# Mutating a minibinder against a bacterial tyrosine recombinase domain

The starting design is a 63-residue minibinder that lays two helices, joined by a loop, against a bacterial Tyr recombinase domain-containing protein. All structures and binding outcomes described here come from computational prediction, and none has been measured.

Target sequence: MDKRKYLTPYEVSKLLCGADKSRNPERNYCMILMAYRHGFRISELLSIKLSDIDMNARVIFINRLKNGFSVAHPCSEDEYDMLQKWLNIRRLIPESAFTNNVFISSSGRKISRTQAWKIIKKCGEIGGLSLHVHPHMLRHSCGYYLAGRGTDTRLIQDYLGHRNIRHTVLYTQSNFKRFEKLWTDDIMEIK

Starting binder: MTILQLTKAIIFDSNKVKWATEKLEEVEAEEYGNPAQIASLKRQIKTLIKEIKKLAEALEKKL

In silico complex, binder last:
């Protein structure tokens, strides 16, 4: 199998195109997009509750650690729109009124880790990706994307809830762009 | 909306109040609180109560 641990933004877009063509497109698209944008571990993604999402403030509260605390992430407009579309479909499932889980099957049951693996793999196949996609790649893809934009290492660590700083350092160590905005004022125009 | 649809919406919103209240109690009991999450949960509950009130008024008018 391919040894690469993450997807490029283009490959994520192909994965999302695969989700659009899948059996449950709104749910699968939303699952993949949220996993990527927020860097969810698969267990975290599948455990998202309706009460964890503030639809009005466009914020999601994420519990990253076994004995940790929630962290607030903003939801982008495109993510919020897809989440709303999924929640509208979810409401049509008869058993949905009796579960707080955001991601459920057509029978209203919580999606298992095995089911989520199959879904993401299938979306990668439909999207024409040449490598085997599994859920952990989306979290790594988030880390690499943020690092590539020059995001501060501490901010990436806090955002992803890393206990092991080694991954955060790997994402950032060759990114000289993280220094570009340190000096934002023209010394001759300081007021 | 039909009478049955309004009743189901009230049940759904009531379950959401229950889940948000349970989470609020959990978060408030944490050693290091999360004021942003507490504020968010309280706003969610207030919004749901207003929606339940509207649904109940709509249901009453159909009877």
């Amino acid at each position: 199998m391919d040894k690469r641990k993450y997807l490029t933004p283009y490959e994520v877009s192909k994965l999302l195109c695969g989700a659009d063509k899948s059996r449950n497109p709104e749910r699968n698209y939303c699952m993949i997009l949220m996993a990527y944008r927020h860097g969810f571990r698969i267990s975290e993604l599948l455990s998202i509750k309706l009460s964890d999402i503030d639809m009005n403030a466009r914020v999601i509260f994420i519990n990253r650690l076994k004995n940790g605390f929630s962290v607030a992430h903003p939801c982008s407009e495109d993510e919020y729109d897809m989440l709303q579309k999924w929640l509208n479909i979810r409401r049509l499932i008869p058993e949905s009124a009796f579960t707080n889980n955001v991601f459920i099957s057509s029978s209203g049951r919580k999606i298992s880790r095995t089911q989520a693996w199959k879904i993401i793999k299938k979306c990668g196949e439909i999207g024409g990706l040449s490598l085997h996609v599994h859920p952990h790649m989306l979290r790594h893809s988030c880390g690499y994307y943020l690092a590539g934009r020059g995001t501060d290492t501490r901010l990436i660590q806090d955002y992803l809830g890393h206990r092991n700083i080694r991954h955060t350092v790997l994402y950032t160590q060759s990114n000289f762009k993280r220094f570009e905005k340190l000096w934002t004022d023209d010394i001759m125009e300081i007021k | 909306m039909t009478i049955l649809q309004l009743t189901k919406a009230i049940i759904f919103d009531s379950n959401k109040v229950k889940w948000a209240t349970e989470k609020l109690e959990e978060v408030e009991a944490e050693e290091y609180g999360n004021p942003a999450q507490i504020a968010s949960l309280k706003r969610q509950i207030k919004t749901l109560i207003k929606e339940i009130k509207k649904l109940a008024e709509a249901l009453e008018k159909k009877l």

On binder helix 1, F12 rests against target R91 and A97, and N15 hydrogen bonds to the A97 backbone. Binder K16 leans on target L50, close to the like charge of R91, while W19 covers target L50, F98, T99 and N100.

On helix 2, Q37 and S40 both lie against target F61 and hydrogen bond to target S70 and D54, respectively. Binder R43 forms a salt bridge with that same aspartate, and Q44 bonds to the backbone of target S51. Each round mutates the incumbent, the best design so far.

## Round 1: W19F+S40G+Q44R

Predicted affinity is far lower with W19F+S40G+Q44R, so the starting design stays. The variant has no reliable pose to inspect. It shrinks the ring facing target F98, removes the hydroxyl that bonds to target D54 and puts a charge near target S51, any of which could be costly.

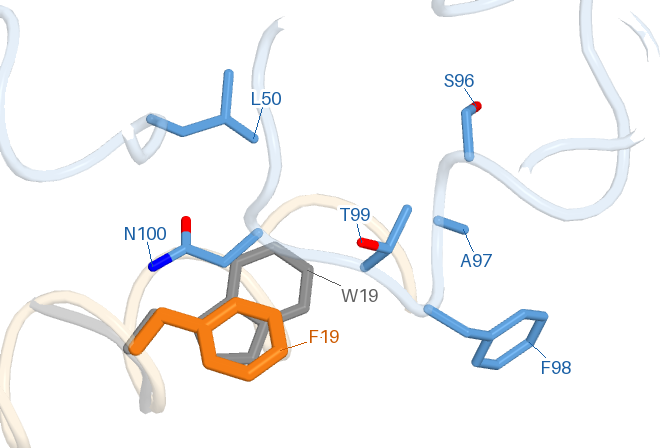
W19F, with the variant laid onto the earlier pose, shows the old side chain in gray, the new one in orange and target residues including L50, F98, T99 and N100 in blue. Only one of the repeated predictions is pictured each time, with dashes for its possible hydrogen bonds; the discussion ignores those that don't recur across predictions.

## Round 2: F12Y+N15I+Q44R

F12Y+N15I+Q44R scores far below the start, again without a dependable pose. An isoleucine side chain cannot reproduce the hydrogen bond from binder N15 to target A97. Q44R is common to both losses, which makes it suspect, but neither isolates it.

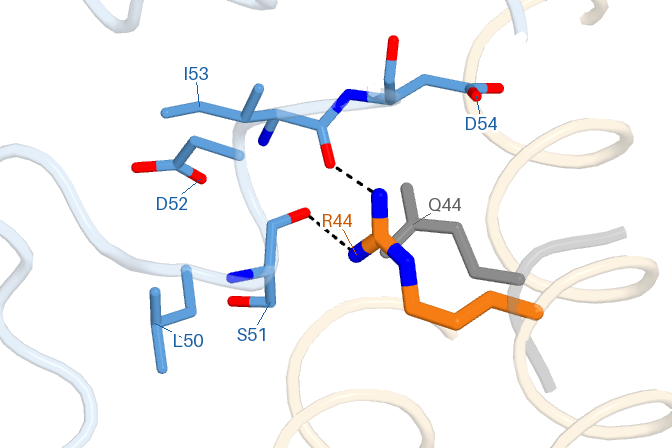
Q44R is shown beside target residues L50 through D54.

## Round 3: F12Y

On its own, F12Y is predicted to stabilize the complex, and the variant becomes the incumbent. The ring still lies against target R91 and A97, now also meets S96, and adds a hydrogen bond to R90. Binder L41 also settles against target S51. Tyrosine seems to suit this site by keeping the aromatic surface while offering a polar tip. The previous loss therefore probably involves N15I, Q44R or both.

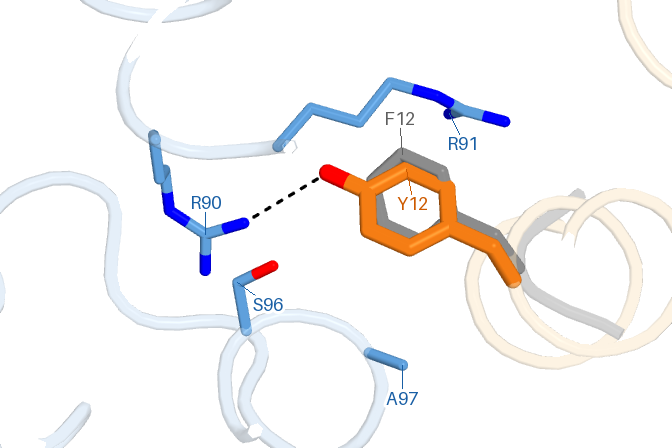
F12Y is shown with target R90, R91, S96 and A97.

## Round 4: E30S

The modelled interaction gets stronger with E30S, which is carried forward. Neither side chain at this loop position contacts the target steadily. Elsewhere, binder N34 loses a hydrogen bond to target S70, though it still bonds to that residue's backbone, and L41 eases off target S51. The contacts do not explain the gain.

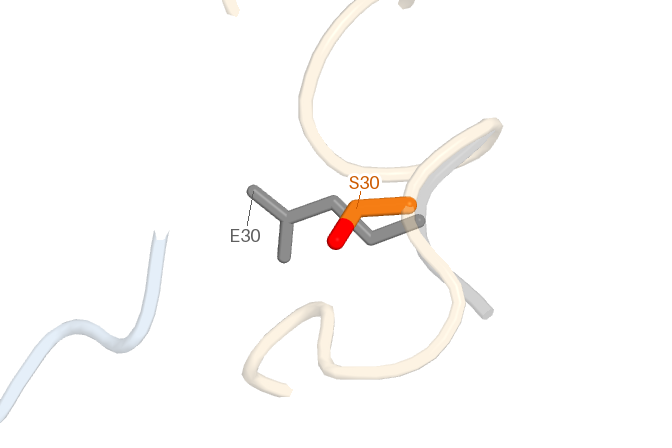
E30S is shown with no target residue close enough to draw.

## Round 5: W19F+N34D+Q37Y

W19F+N34D+Q37Y is predicted to destabilize the complex severely and is dropped. Binder F19 keeps target F98, T99 and N100 but no longer reaches L50, and D34 loses the bond to the target S70 backbone. Binder Y37 stays on target F61 while trading S70 for hydrogen bonds to D52 and the S51 backbone. The pose shifts, loosening binder A36 from target F61, so the new bonds may come at the expense of the overall fit.

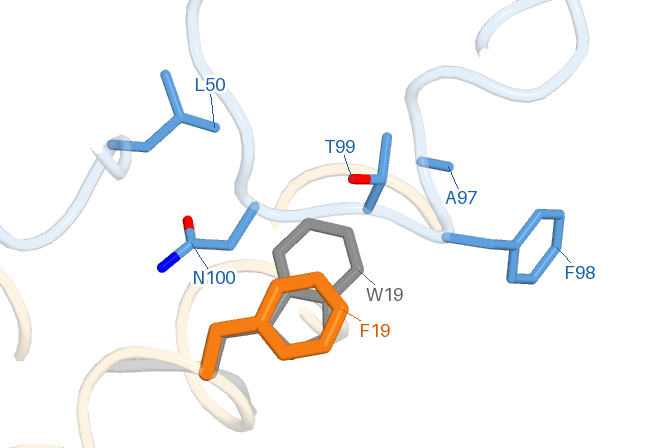
W19F is shown against target L50 and A97 through N100.

## Round 6: K16N+A20S+A36M

With K16N+A20S+A36M, predicted affinity is higher, and all three join the incumbent. Where binder A36 meets only target F61, the long, flexible methionine also reaches A72, Q173 and F176. The binder loop engages too, with Y32 on target I165 and V169 and N34 on target F69.

Binder N16 largely lets go of target L50 but removes a positive charge near R91, while S20, like the alanine before it, only grazes target S51. Filling the mostly hydrophobic patch around M36 is an attractive explanation, although the three contributions cannot be separated.

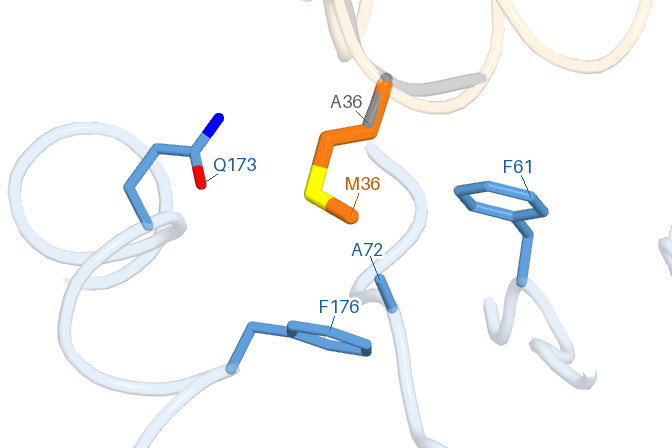
A36M, with the old binder laid onto the new pose, is shown among target F61, A72, Q173 and F176.

## Round 7: W19S

W19S scores below the incumbent and is not kept. The indole spreads across target F98, T99 and N100, whereas serine only brushes N100. This stretch of the target appears to reward a broad side chain that can bury it.

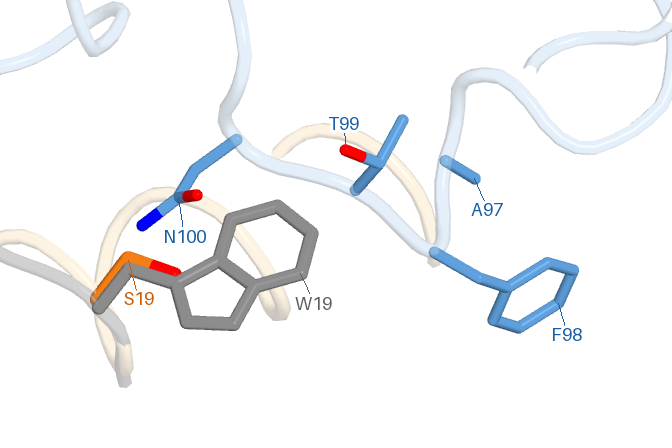
W19S is shown beside target A97, F98, T99 and N100.

## Round 8: N34L

N34L makes the modelled interaction much weaker, and the incumbent holds. The asparagine lies against target F69 and hydrogen bonds to the S70 backbone; the leucine variant cannot be placed with confidence. Leucine is similar in size but has no polar group, which suggests that the amide helps anchor the loop.

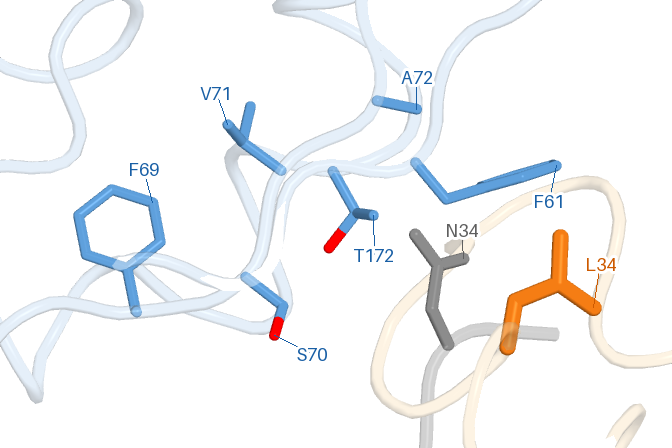
N34L is shown near target F61, F69 through A72, and T172.

## Round 9: K23R+Q37L+L41K

Predicted affinity is lower for K23R+Q37L+L41K, so it is set aside. Binder R23 turns a glancing contact into packing against target S51, a salt bridge with D52 and hydrogen bonds to N63 and S70. Binder K41 adds bonds to the target backbone at S51 and I53.

Against that, L37 keeps target F61 but loses the S70 bond, while binder Y12 leaves target S96 and M36 leaves target Q173. New polar contacts must repay the cost of shedding water, and these may not cover the losses elsewhere.

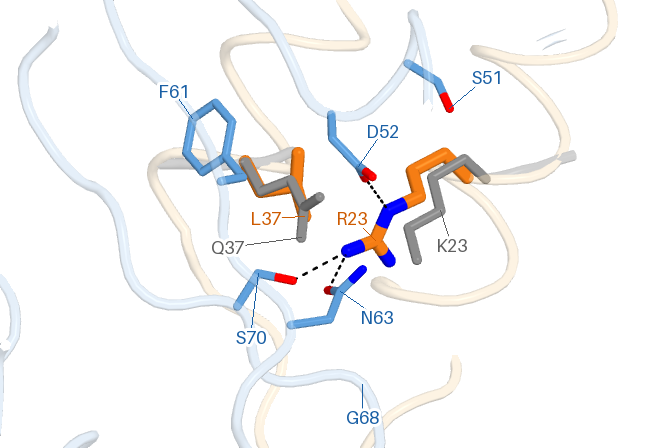
K23R and Q37L are shown with target S51, D52, F61, N63 and S70.

## Round 10: Q37K+A39E+L41A

Q37K+A39E+L41A scores far below the incumbent. Locally, little changes: K37 keeps target F61 and the S70 bond, position 39 still has no steady partner, and A41 gives up only a faint touch on target S51. The binder loop, however, loosens, with Y32 leaving target I165 and V169 and N34 leaving target F69. That may account for the drop, though no single mutation can be blamed.

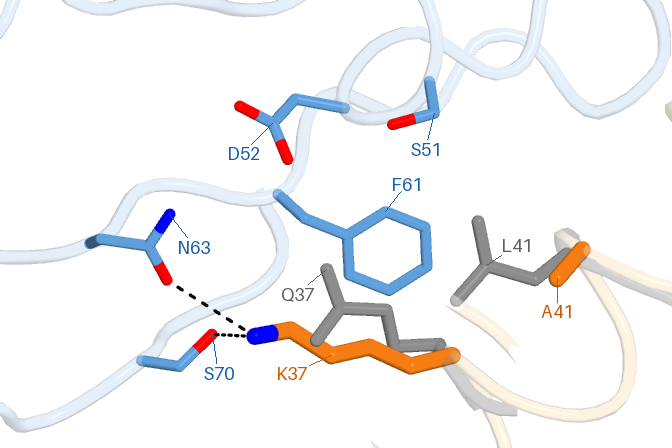
Q37K and L41A are shown near target S51, D52, F61, N63 and S70.

## Round 11: S40K

S40K is predicted to destabilize the complex sharply and is discarded. Lysine might look like a natural partner for target D54, yet it forms no salt bridge. It still lies against target D54 and F61, but replaces serine's bond to D54 with bonds to the S51 and I53 backbone. Binder D13 loses its salt bridge to target R91, N34 comes off target F69, and M36 trades target A72 for V59. The long side chain probably disturbs how the binder seats.

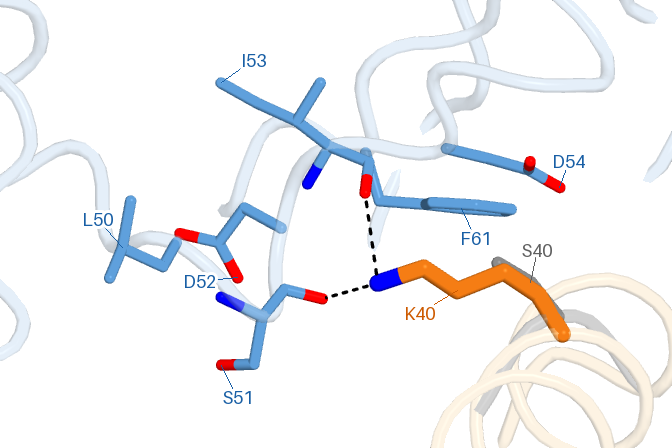
S40K is shown with target L50 through D54 and F61.

## Round 12: W19F+Y32N+Q37K

The modelled interaction gets far weaker with W19F+Y32N+Q37K, leaving the incumbent in place. Binder F19 retains the tryptophan's partners, and K37 swaps its bond to target S70 for one to the S51 backbone and a salt bridge with D52. The shorter N32 keeps target F69 but loses I165 and V169. Binder N34 also leaves target F69, and M36 leaves target Q173 and F176. Once more, a large loss accompanies a looser grip around the loop.

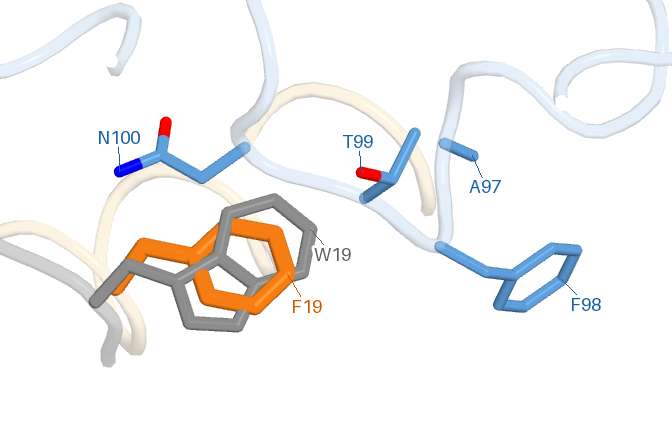
W19F is shown next to target A97 through N100.

## Round 13: Y32F

Y32F leaves predicted affinity about the same, and the incumbent keeps its tyrosine. Phenylalanine covers the same target residues, F69, I165 and V169, while binder S30 picks up a bond to the target N67 backbone. The ring appears to do the work here, with the hydroxyl dispensable.

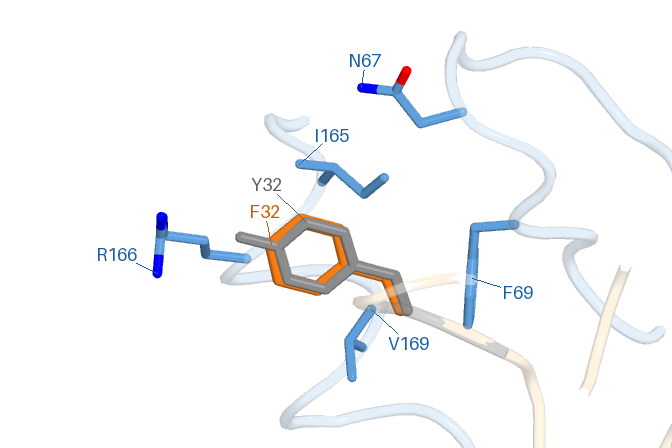
Y32F is shown among target N67, F69, I165, R166 and V169.

## Round 14: S20A+N34D+S40G

S20A+N34D+S40G scores below the incumbent. Position 20 remains marginal, but D34 loses target F69 and the S70 backbone bond, and G40 loses target F61 and the D54 bond. Unlike asparagine, a charged aspartate side chain cannot donate a hydrogen bond, which may matter here. Binder Y32 also slips off target I165 and V169, and gains such as a salt bridge from binder K23 to target D52 apparently do not compensate.

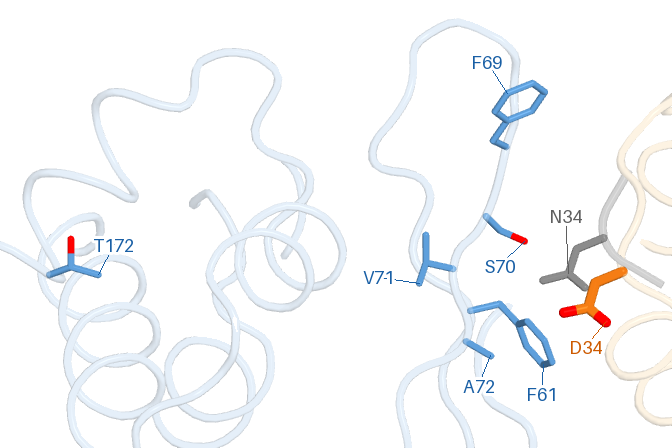
N34D is shown beside target F61, F69 through A72, and T172.

## Round 15: A9V+N15S+N34H

For A9V+N15S+N34H, predicted affinity is much lower, and none of the three is kept. No trustworthy pose emerges. Binder A9 only skims target R91, whereas N15 and N34 bond to the target backbone at A97 and S70, so replacing the asparagines is the likelier cause.

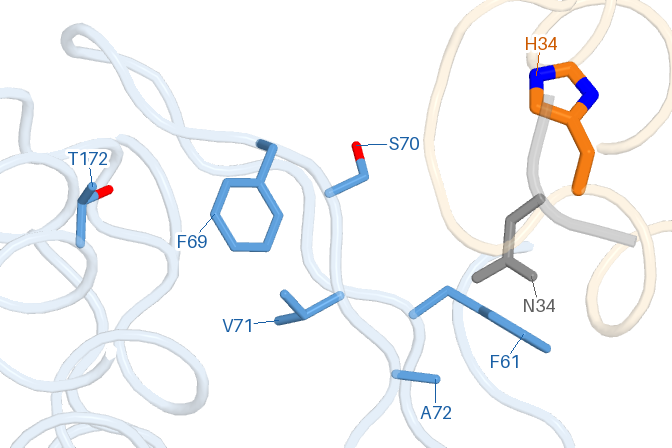
N34H is shown with target F61, F69 through A72, and T172.

## Round 16: Q37F

Q37F scores about level with the incumbent, so glutamine stays. The phenyl ring gives up the hydrogen bond to target S70 and instead lies against D52, F61 and S70, while binder M36 loses target Q173. Added packing plausibly offsets the missing bond.

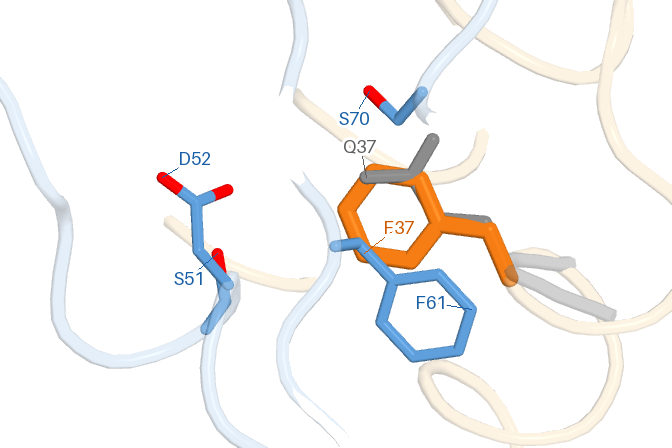
Q37F is shown against target S51, D52, F61 and S70.

## The final design and what the target favors

The best design in the series is the round 6 incumbent, carrying F12Y+K16N+A20S+E30S+A36M. It scores far above the start, and its interface is predicted with confidence.

Final binder: MTILQLTKAIIYDSNNVKWSTEKLEEVEASEYGNPMQIASLKRQIKTLIKEIKKLAEALEKKL

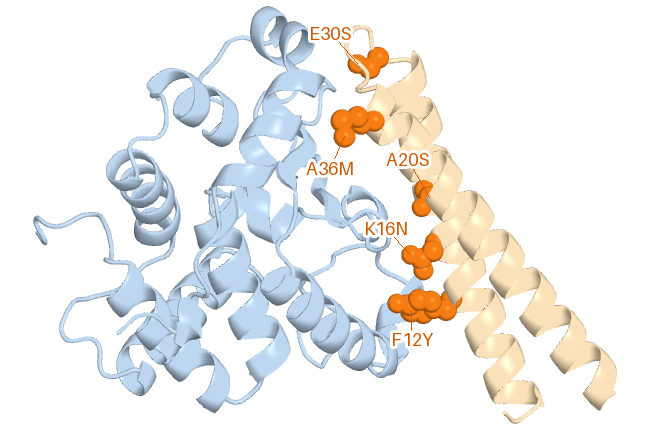
The whole final complex is shown with the target in pale blue, the binder in pale orange and the side chains that differ from the start as orange spheres.

On helix 1, the predictions favor tyrosine at 12, to pack and bond around target R90 and R91, and a broad aromatic at 19 over target F98 to N100. Tryptophan is the safest choice there, since phenylalanine appears only in losing combinations. Binder D13 and N15 supply polar links to target R91 and A97.

Around the loop, they favor an aromatic ring at 32 against target F69, I165 and V169, and asparagine at 34 for the target S70 backbone. Methionine at 36 reaches from target F61 to F176, though its benefit is seen only alongside K16N and A20S. Serine is preferred to glutamate at 30, for reasons that remain unclear.

Further along helix 2, position 37 accepts glutamine or phenylalanine against target F61, and 40 is best left a small hydrogen-bonding serine, with R43 and Q44 holding target D54 and S51. The predictions argue against a tiny residue at 19, leucine at 34 and lysine at 40. More generally, they disfavor gaining polar contacts around target S51 and D52 at the expense of the packing made by the binder loop and M36.